Mutating a nanobody against a PucR helix-turn-helix protein

The target is the PucR C-terminal helix-turn-helix domain-containing protein from Selenomonas ruminantium.

Target sequence: MSLGRFHHPENGITCYEDLGVLKLLSHIRIEELDDFVQETLGPLVAYDDANKTDYLRTLEIYFQENESLPKAAERMFIHANTLRNRLKKIQDVLGVDLNRADRRVRFYVACQALRIIQHP

Starting nanobody, numbered sequentially along the chain: QVQLQESGGGLVQPGGSLRLSCAASGSSIKGRMNGWYRQPPGKQREWVATIHRGGGINYADSVKGRFAISRDNAKNTVYLQMNDLKPEDTAVYYCNAFSRGQISWGQGTQVTVSS

Backbone model:
């Protein structure tokens, strides 16, 4: 991802939080980013590969919608109950309680790192 | 590329136990994440257990307290101890190894729990 052209001043608005996290991650060696992603999201990547599901994408959308279950469900065109069940499965596969703030931040950062690895 | 071979499946009565082994060759499982999955007849492959590179372990709710995953780096082998087996545990069991964006799967071993 090119930071220079993406953040041209004449458009006036830059997402400083996303830019800051992406800038930090861009300075990390790709091998270290990959190790972090595999430790954090690997179980879910393997689950999706085995079952041809999109639960990793579900988690990404959930974070993009600021962890709003109604907004994420609406964006995904599914019922809130379906999303709730998906998030429960995601937590089981990852071995994590996403209600803890320190855990949510780790997984949010891992999703950003994965985007960098996938868009070299 | 790591190659994986499961063994230890078979026929068992309800309440019985089996120990599955997943022997790795071609490279070390040290520093990899390993998992067990199962595919019941006519159903999707489902997650059972994971052991992370650092040793952290997670289980599916359906097997918690009955199954135990472990890893022996010296023998290059991952294990799944299955206790208190139930007919719904009947499936082909697969192990995997995951590292650096690559997933390797074994060929599977049949576990049958007769009711």
């Amino acid at each position: 991802m090119s930071l220079g052209r993406f953040h041209h001043p004449e458009n006036g608005i830059t997402c400083y939080e996303d830019l800051g996290v992406l800038k930090l991650l861009s300075h990390i060696r790709i091998e270290e980013l990959d190790d972090f992603v595999q430790e954090t999201l690997g179980p879910l990547v393997a689950y999706d590969d085995a079952n041809k599901t999109d639960y990793l994408r579900t988690l990404e959308i959930y974070f993009q919608e600021n962890e709003s279950l109604p907004k994420a469900a609406e964006r995904m065109f599914i019922h809130a109950n379906t999303l709730r069940n998906r998030l429960k499965k995601i937590q089981d596969v990852l071995g994590v309680d996403l209600n803890r703030a320190d855990r949510r931040v780790r997984f949010y950062v891992a999703c950003q790192a994965l985007r960098i690895i996938q868009h070299p | 590329q790591v190659q994986l071979q499961e063994s230890g499946g078979g026929l068992v009565q309800p309440g019985g136990s089996l120990r599955l082994s997943c022997a790795a060759s071609g490279s070390s499982i040290k520093g990899r994440m390993n998992g067990w999955y199962r595919q019941p007849p006519g159903k999707q492959r489902e997650w059972v257990a994971t052991i992370h590179r650092g040793g952290g372990i997670n289980y599916a709710d359906s097997v918690k307290g009955r199954f135990a995953i472990s890893r022996d780096n010296a023998k290059n082998t991952v294990y799944l101890q299955m206790n208190d087996l139930k007919p719904e545990d009947t499936a082909v069991y697969y192990c995997n190894a995951f590292s650096r964006g690559q997933i390797s799967w074994g060929q599977g071993t049949q576990v049958t729990v007769s009711s």

All structures and binding outcomes here are computed predictions, not assay results.

Problem: In the binder's CDR3, F98 rests on target Q38, G42 and V45, and I103 on target A46 and D49. What follows from F to M at position 98 with I to N at position 103?

Solution: Computed binding goes up, and this variant becomes the baseline. M98 covers target G42, V45 and A46, while N103 keeps only D49. Flexible methionine may fit this helix better, and an amide may suit the acidic neighbour, but their contributions cannot be separated.

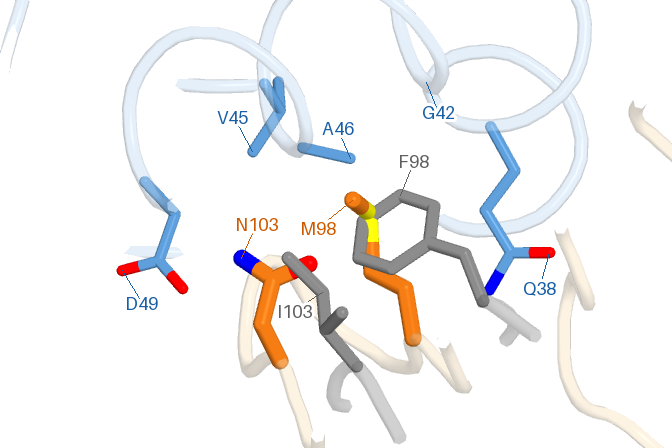
F to M at position 98 and I to N at position 103, with old side chains gray, new ones orange, and target Q38, G42, V45, A46 and D49 blue. In every panel, a dashed line is a polar contact in that particular model; the discussion ignores those that don't recur across predictions.

Problem: R53 in CDR2 forms salt bridges with target D34 and D35. R100 in CDR3 pairs with target E31, touches I30 and makes a backbone hydrogen bond to D34. How does R to E at position 53 fare with R to S at position 100?

Solution: The variant is predicted to bind far more weakly, so the baseline stays. No reliable complex emerges. Removing positive charges and adding a negative one probably sets the binder against this acidic patch.

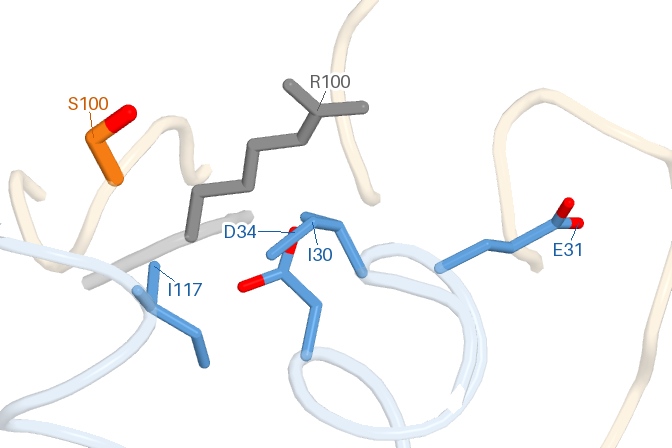
R to S at position 100, beside target I30, E31, D34 and I117.

Problem: With the same arginines facing target E31, D34 and D35, what about R to M at position 53 and R to K at position 100?

Solution: Computed binding drops sharply, and the binder cannot be placed with confidence. Keeping a positive charge at position 100 is apparently not enough.

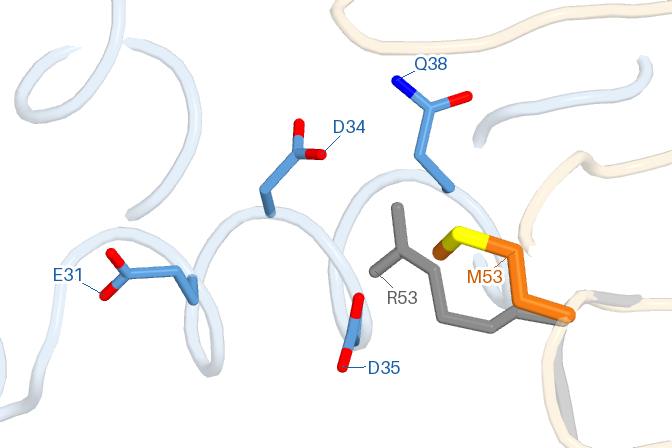
R to M at position 53, near target E31, D34, D35 and Q38.

Problem: What if those salt-bridging residues change alike, R to H at position 53 and R to H at position 100?

Solution: The pair is predicted to be deleterious. H53 lies against target D35, while H100 touches I117 and keeps the backbone bond to D34. The salt bridges vanish, probably because histidine is shorter and mostly uncharged.

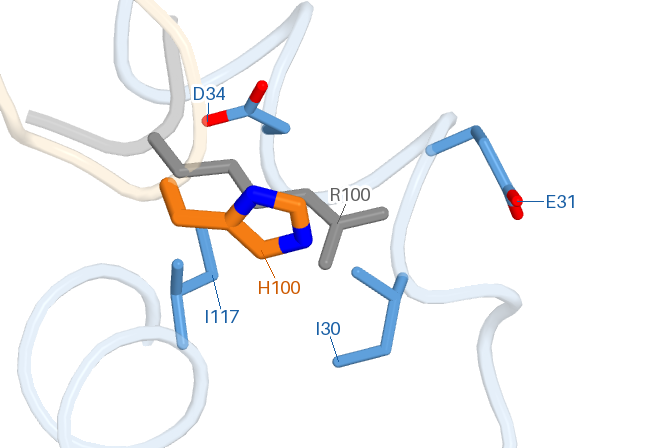
R to H at position 100, with target I30, E31, D34 and I117.

Problem: H52 in CDR2 leans on target E39, and N96 in CDR3 grazes target A46. What comes of H to N at position 52 and N to M at position 96?

Solution: Computed binding goes down. N52 hydrogen-bonds to target E39, M96 still only grazes A46, and binder R53 gains contact with target E31. These contacts do not explain the loss.

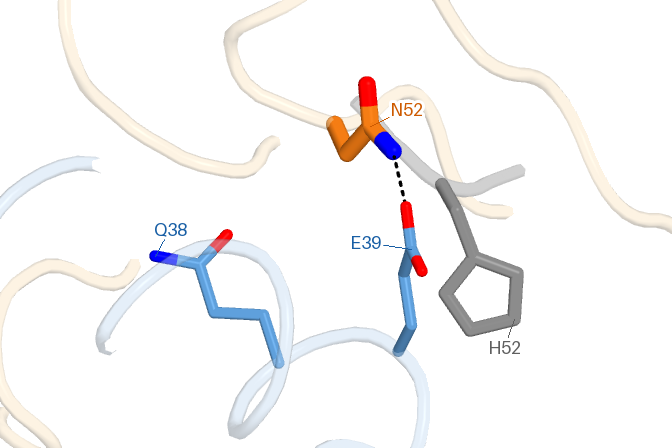
H to N at position 52, beside target Q38 and E39.

Problem: M33 in CDR1 meets target Q38 and G42, while binder R100 engages target I30, E31 and D34. What is the effect of M to N at position 33 with R to F at position 100?

Solution: It is predicted to be neutral, and neither mutation is kept. N33 retains only Q38. F100 loses the salt bridge but keeps the backbone bond and lies against target I30, D34 and I117, while binder M98 gains Q38. Added packing may offset the losses, which points to R53 as the more important arginine.

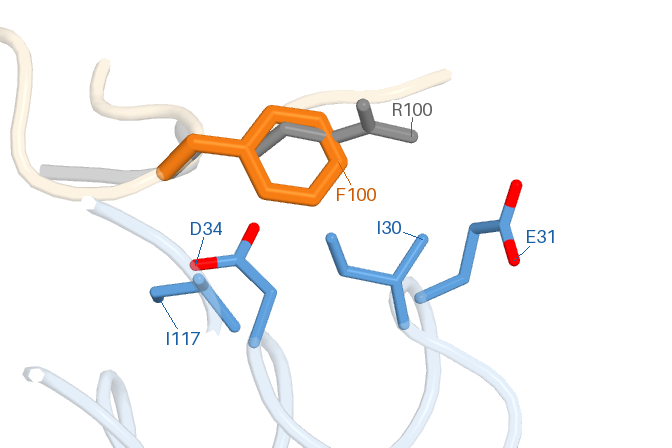
R to F at position 100, among target I30, E31, D34 and I117.

Problem: T50 in CDR2 just reaches target P43. What does T to K at position 50 do?

Solution: This variant is predicted to bind more weakly. Yet K50 settles against P43, binder S99 hydrogen-bonds to target D34, and binder N103 reaches target A46. The contacts offer no explanation, though a charge without an acidic partner could be costly.

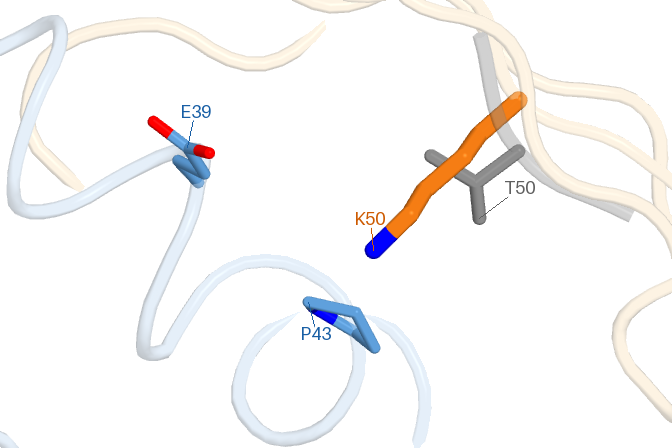
T to K at position 50, near target E39 and P43.

Problem: R32 in CDR1 brushes target Q38, and S99 in CDR3 brushes D34 and Q38. How do R to Y at position 32 and S to D at position 99 play out?

Solution: Computed binding is about unchanged, and the baseline stands. Y32 has no lasting contact, D99 sits near the like-charged target D34, and binder M98 gains Q38. Both mutated positions seem peripheral.

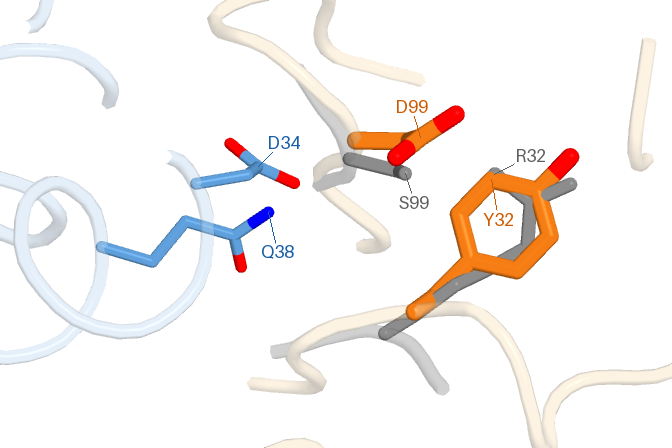
R to Y at position 32 and S to D at position 99, with target D34 and Q38.

Problem: Binder S99 skims target D34 and Q38, and binder N103 rests on target D49. What happens with S to T at position 99 and N to H at position 103?

Solution: The combination is predicted to be strongly deleterious and gives no trustworthy pose. A branched side chain and a bulkier ring might disturb CDR3, but there are no contacts to check this against.

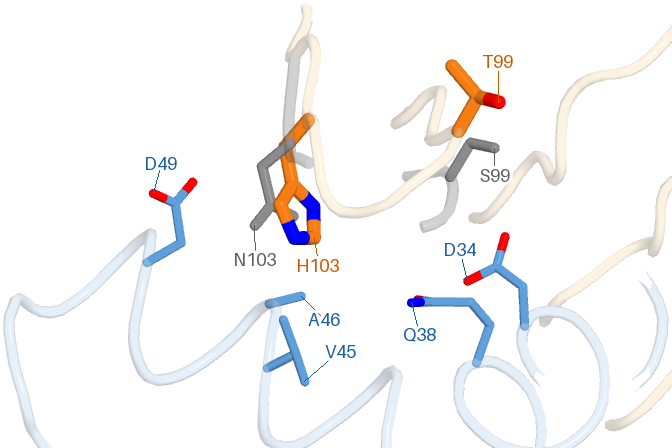
S to T at position 99 and N to H at position 103, along target D34, Q38, V45, A46 and D49.

Problem: In CDR2, H52 lies against target E39, while G54 has no stable contact. What results from H to S at position 52 and G to K at position 54?

Solution: The variant is predicted to bind more tightly, and both mutations enter the baseline. S52 only grazes E39, while K54 forms a salt bridge with target D35. Extra positive charge plausibly suits this acidic stretch, although the smaller residue at position 52 may also contribute.

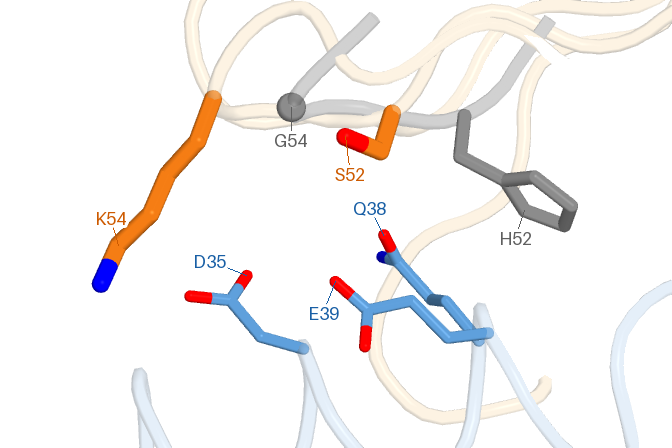
H to S at position 52 and G to K at position 54, facing target D35, Q38 and E39.

Problem: Binder S99 still lightly touches target D34 and Q38. What does S to D at position 99 do alone?

Solution: It is predicted to be neutral and is not retained. D99 lies near the negative D34, while binder R53 gains a hydrogen bond to the backbone of target E31. Any repulsion appears mild or compensated.

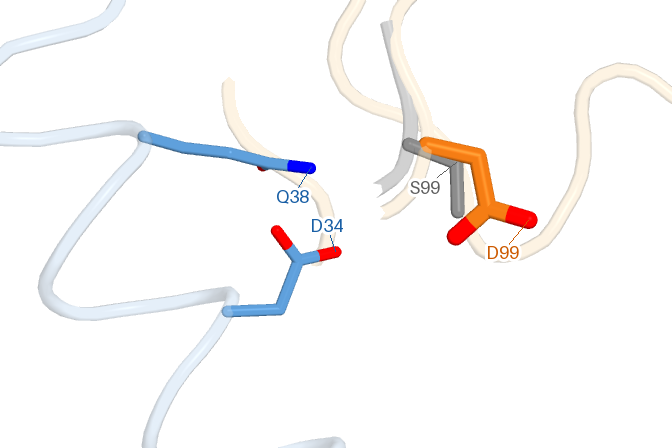
S to D at position 99, beside target D34 and Q38.

Problem: G101 in CDR3 makes glancing contact with target D34, V45, L114, I117 and Q118. What if G to D at position 101 accompanies S to D at position 99, near target D34 and Q38?

Solution: Computed binding goes down. D101 finds no steady partner, and D99 only skims Q38. Binder M98 and R100 lose their backbone bonds to the target, and R100 leaves I30, although S52 and N103 gain hydrogen bonds to target E39 and D49. Since D99 alone is neutral, the likely trouble is the added carboxylate beside a partly nonpolar patch.

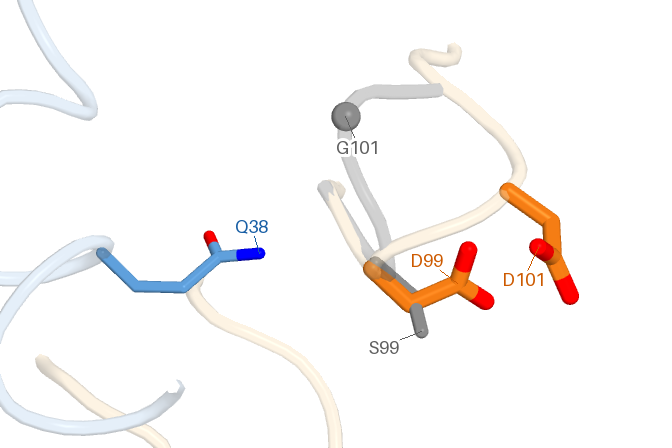
G to D at position 101 and S to D at position 99 near target Q38, with the old binder overlaid on the new pose.

Problem: Binder G101 hovers by that patch, and binder N103 touches target D49. How does G to R at position 101 fare with N to H at position 103?

Solution: Weaker binding is predicted. H103 contacts target V45 and D49, but R101 holds on to nothing, and binder M98 loses its backbone bond to target Q38. Arginine may suit the patch poorly, though histidine could share the blame.

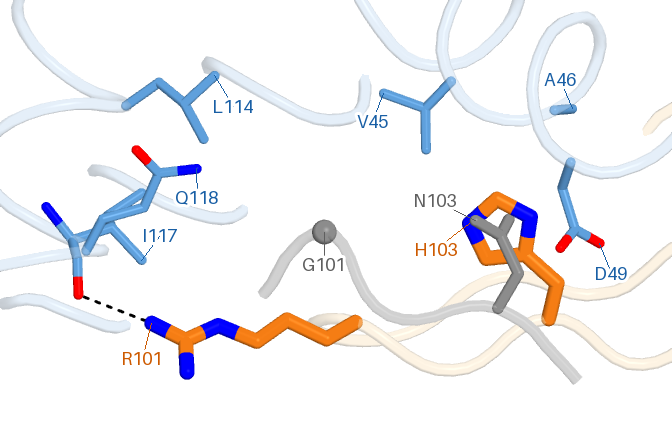
G to R at position 101 and N to H at position 103, with target V45, D49, L114, I117 and Q118.

Problem: Binder K54 pairs with target D35, and binder R100 now touches target I30 and I117, with a backbone bond to D34. What about K to Y at position 54 and R to Y at position 100?

Solution: Together they are predicted to be deleterious. Y54 rests on D35 and hydrogen-bonds to it, Y100 makes the contacts F100 made, and other contacts form elsewhere. Because an aromatic residue at position 100 was tolerated earlier, losing the charge at position 54 is a plausible cause, though not an isolated one.

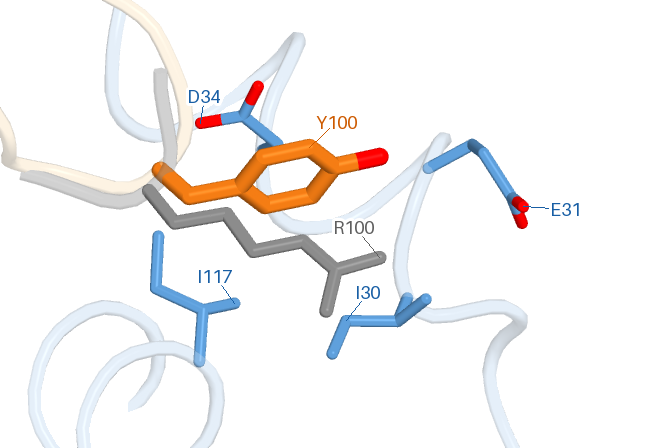
R to Y at position 100, near target I30, E31, D34 and I117.

Problem: Binder R53 forms a salt bridge with target D35, and binder N103 meets target D49. What follows from R to G at position 53 and N to Y at position 103?

Solution: Computed binding falls steeply, leaving no dependable pose. The lost salt bridge, a looser CDR2 and crowding at position 103 could all contribute.

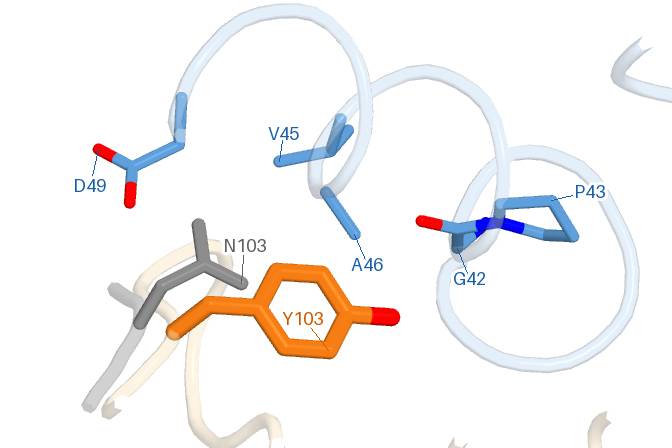
N to Y at position 103, beside target G42, P43, V45, A46 and D49.

Problem: Binder S99 grazes target D34 and Q38, and binder G101 the patch around target V45 and L114. What do S to Y at position 99 and G to E at position 101 bring?

Solution: Computed binding holds roughly level, so the baseline remains. Y99 skims Q38, and E101 lies against V45 and L114. Binder S52 gains a hydrogen bond to target E39, while R100 lets go of target I30 and D34. Glutamate's extra carbon may allow packing that aspartate cannot achieve.

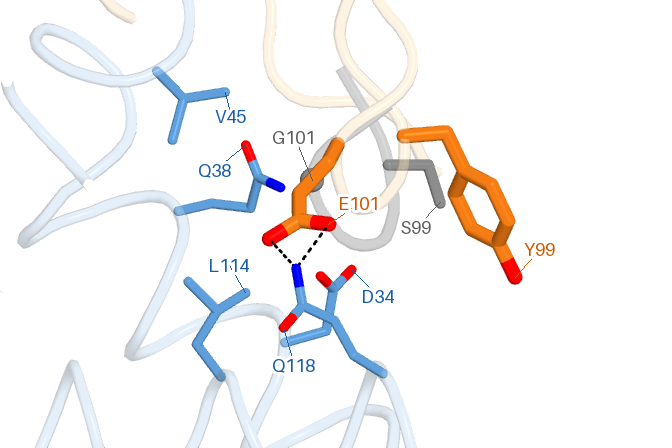
S to Y at position 99 and G to E at position 101, with target D34, Q38, V45, L114 and Q118.

Problem: Binder K54 and N103 face target D35 and D49, respectively. What is the effect of K to L at position 54 with N to K at position 103?

Solution: The variant is predicted to bind much more weakly, and its placement is uncertain. Leucine cannot form the salt bridge, and a lysine near D49 apparently fails to compensate or is itself a poor fit.

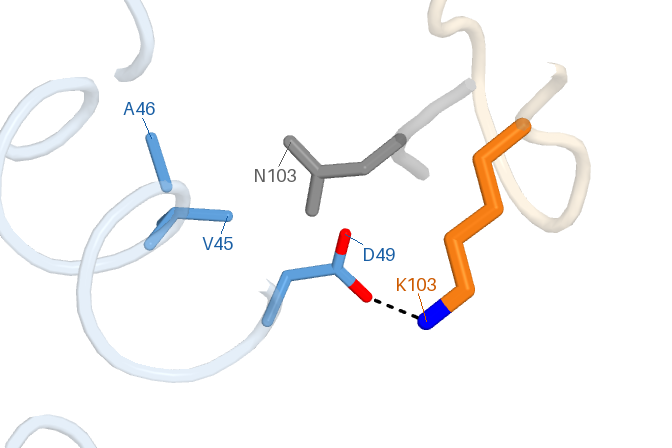
N to K at position 103, near target V45, A46 and D49.

Problem: Binder G101 remains in faint contact with target D34, V45, L114, I117 and Q118. What does G to L at position 101 do?

Solution: It is predicted to be beneficial and joins the baseline. L101 nestles against target V37, Q38 and L114 and makes a backbone hydrogen bond to Q38. Binder M98 trades its own bond to Q38 for packing, S52 hydrogen-bonds to target E39, and R100 leaves target I30. This mutation stands alone, so it earns the credit, probably by covering nonpolar surface without bringing a charge.

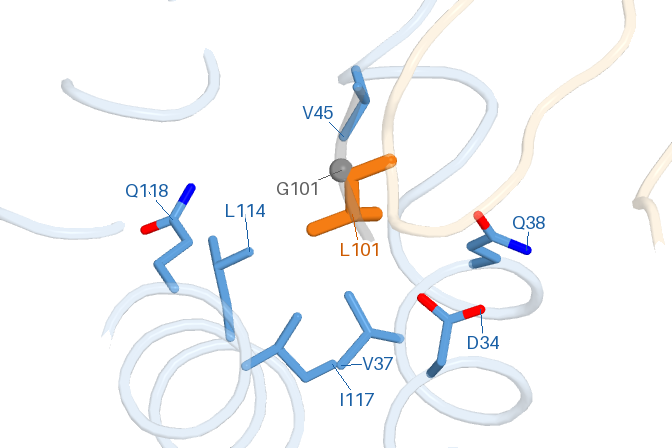
G to L at position 101, among target V37, Q38, V45, L114 and I117.

That variant is the best overall and is predicted to bind far more tightly than the start. It carries H to S at position 52, G to K at position 54, F to M at position 98, G to L at position 101 and I to N at position 103.

Final sequence: QVQLQESGGGLVQPGGSLRLSCAASGSSIKGRMNGWYRQPPGKQREWVATISRKGGINYADSVKGRFAISRDNAKNTVYLQMNDLKPEDTAVYYCNAMSRLQNSWGQGTQVTVSS

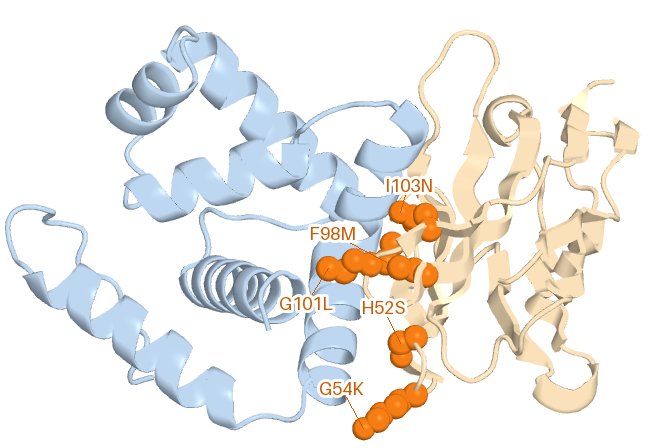
The final complex, with the target pale blue, the binder pale orange and side chains that differ from the start as orange spheres.

What does this target want? The predictions favor positive charge in CDR2, facing the acidic helix. Binder R53 ends up paired with target E31 and D35, and every variant replacing it loses computed binding, though always alongside another mutation. S52, by target E39, and K54 are favored as a pair, even though the K54 salt bridge is not among the final contacts.

In CDR3, they favor flexible or aliphatic nonpolar side chains, with M98 over target Q38, G42, V45 and A46, and L101 against target V37 and L114. Variants with a charge at position 101 bring no predicted gain. Compact, polar N103 appears to suit target D49, since every paired variant with a larger residue there loses computed binding. Position 99 tolerates aspartate, and position 100 can accept phenylalanine in at least one combination.

Unchanged binder residues complete the interface: M33 on target Q38 and G42, and framework Y37, Q44, R45, W47 and W105 along the target stretch from P43 to N51. The predictions favor keeping that support while avoiding lysine at position 50, bulk at position 103 and any loss of positive charge from CDR2.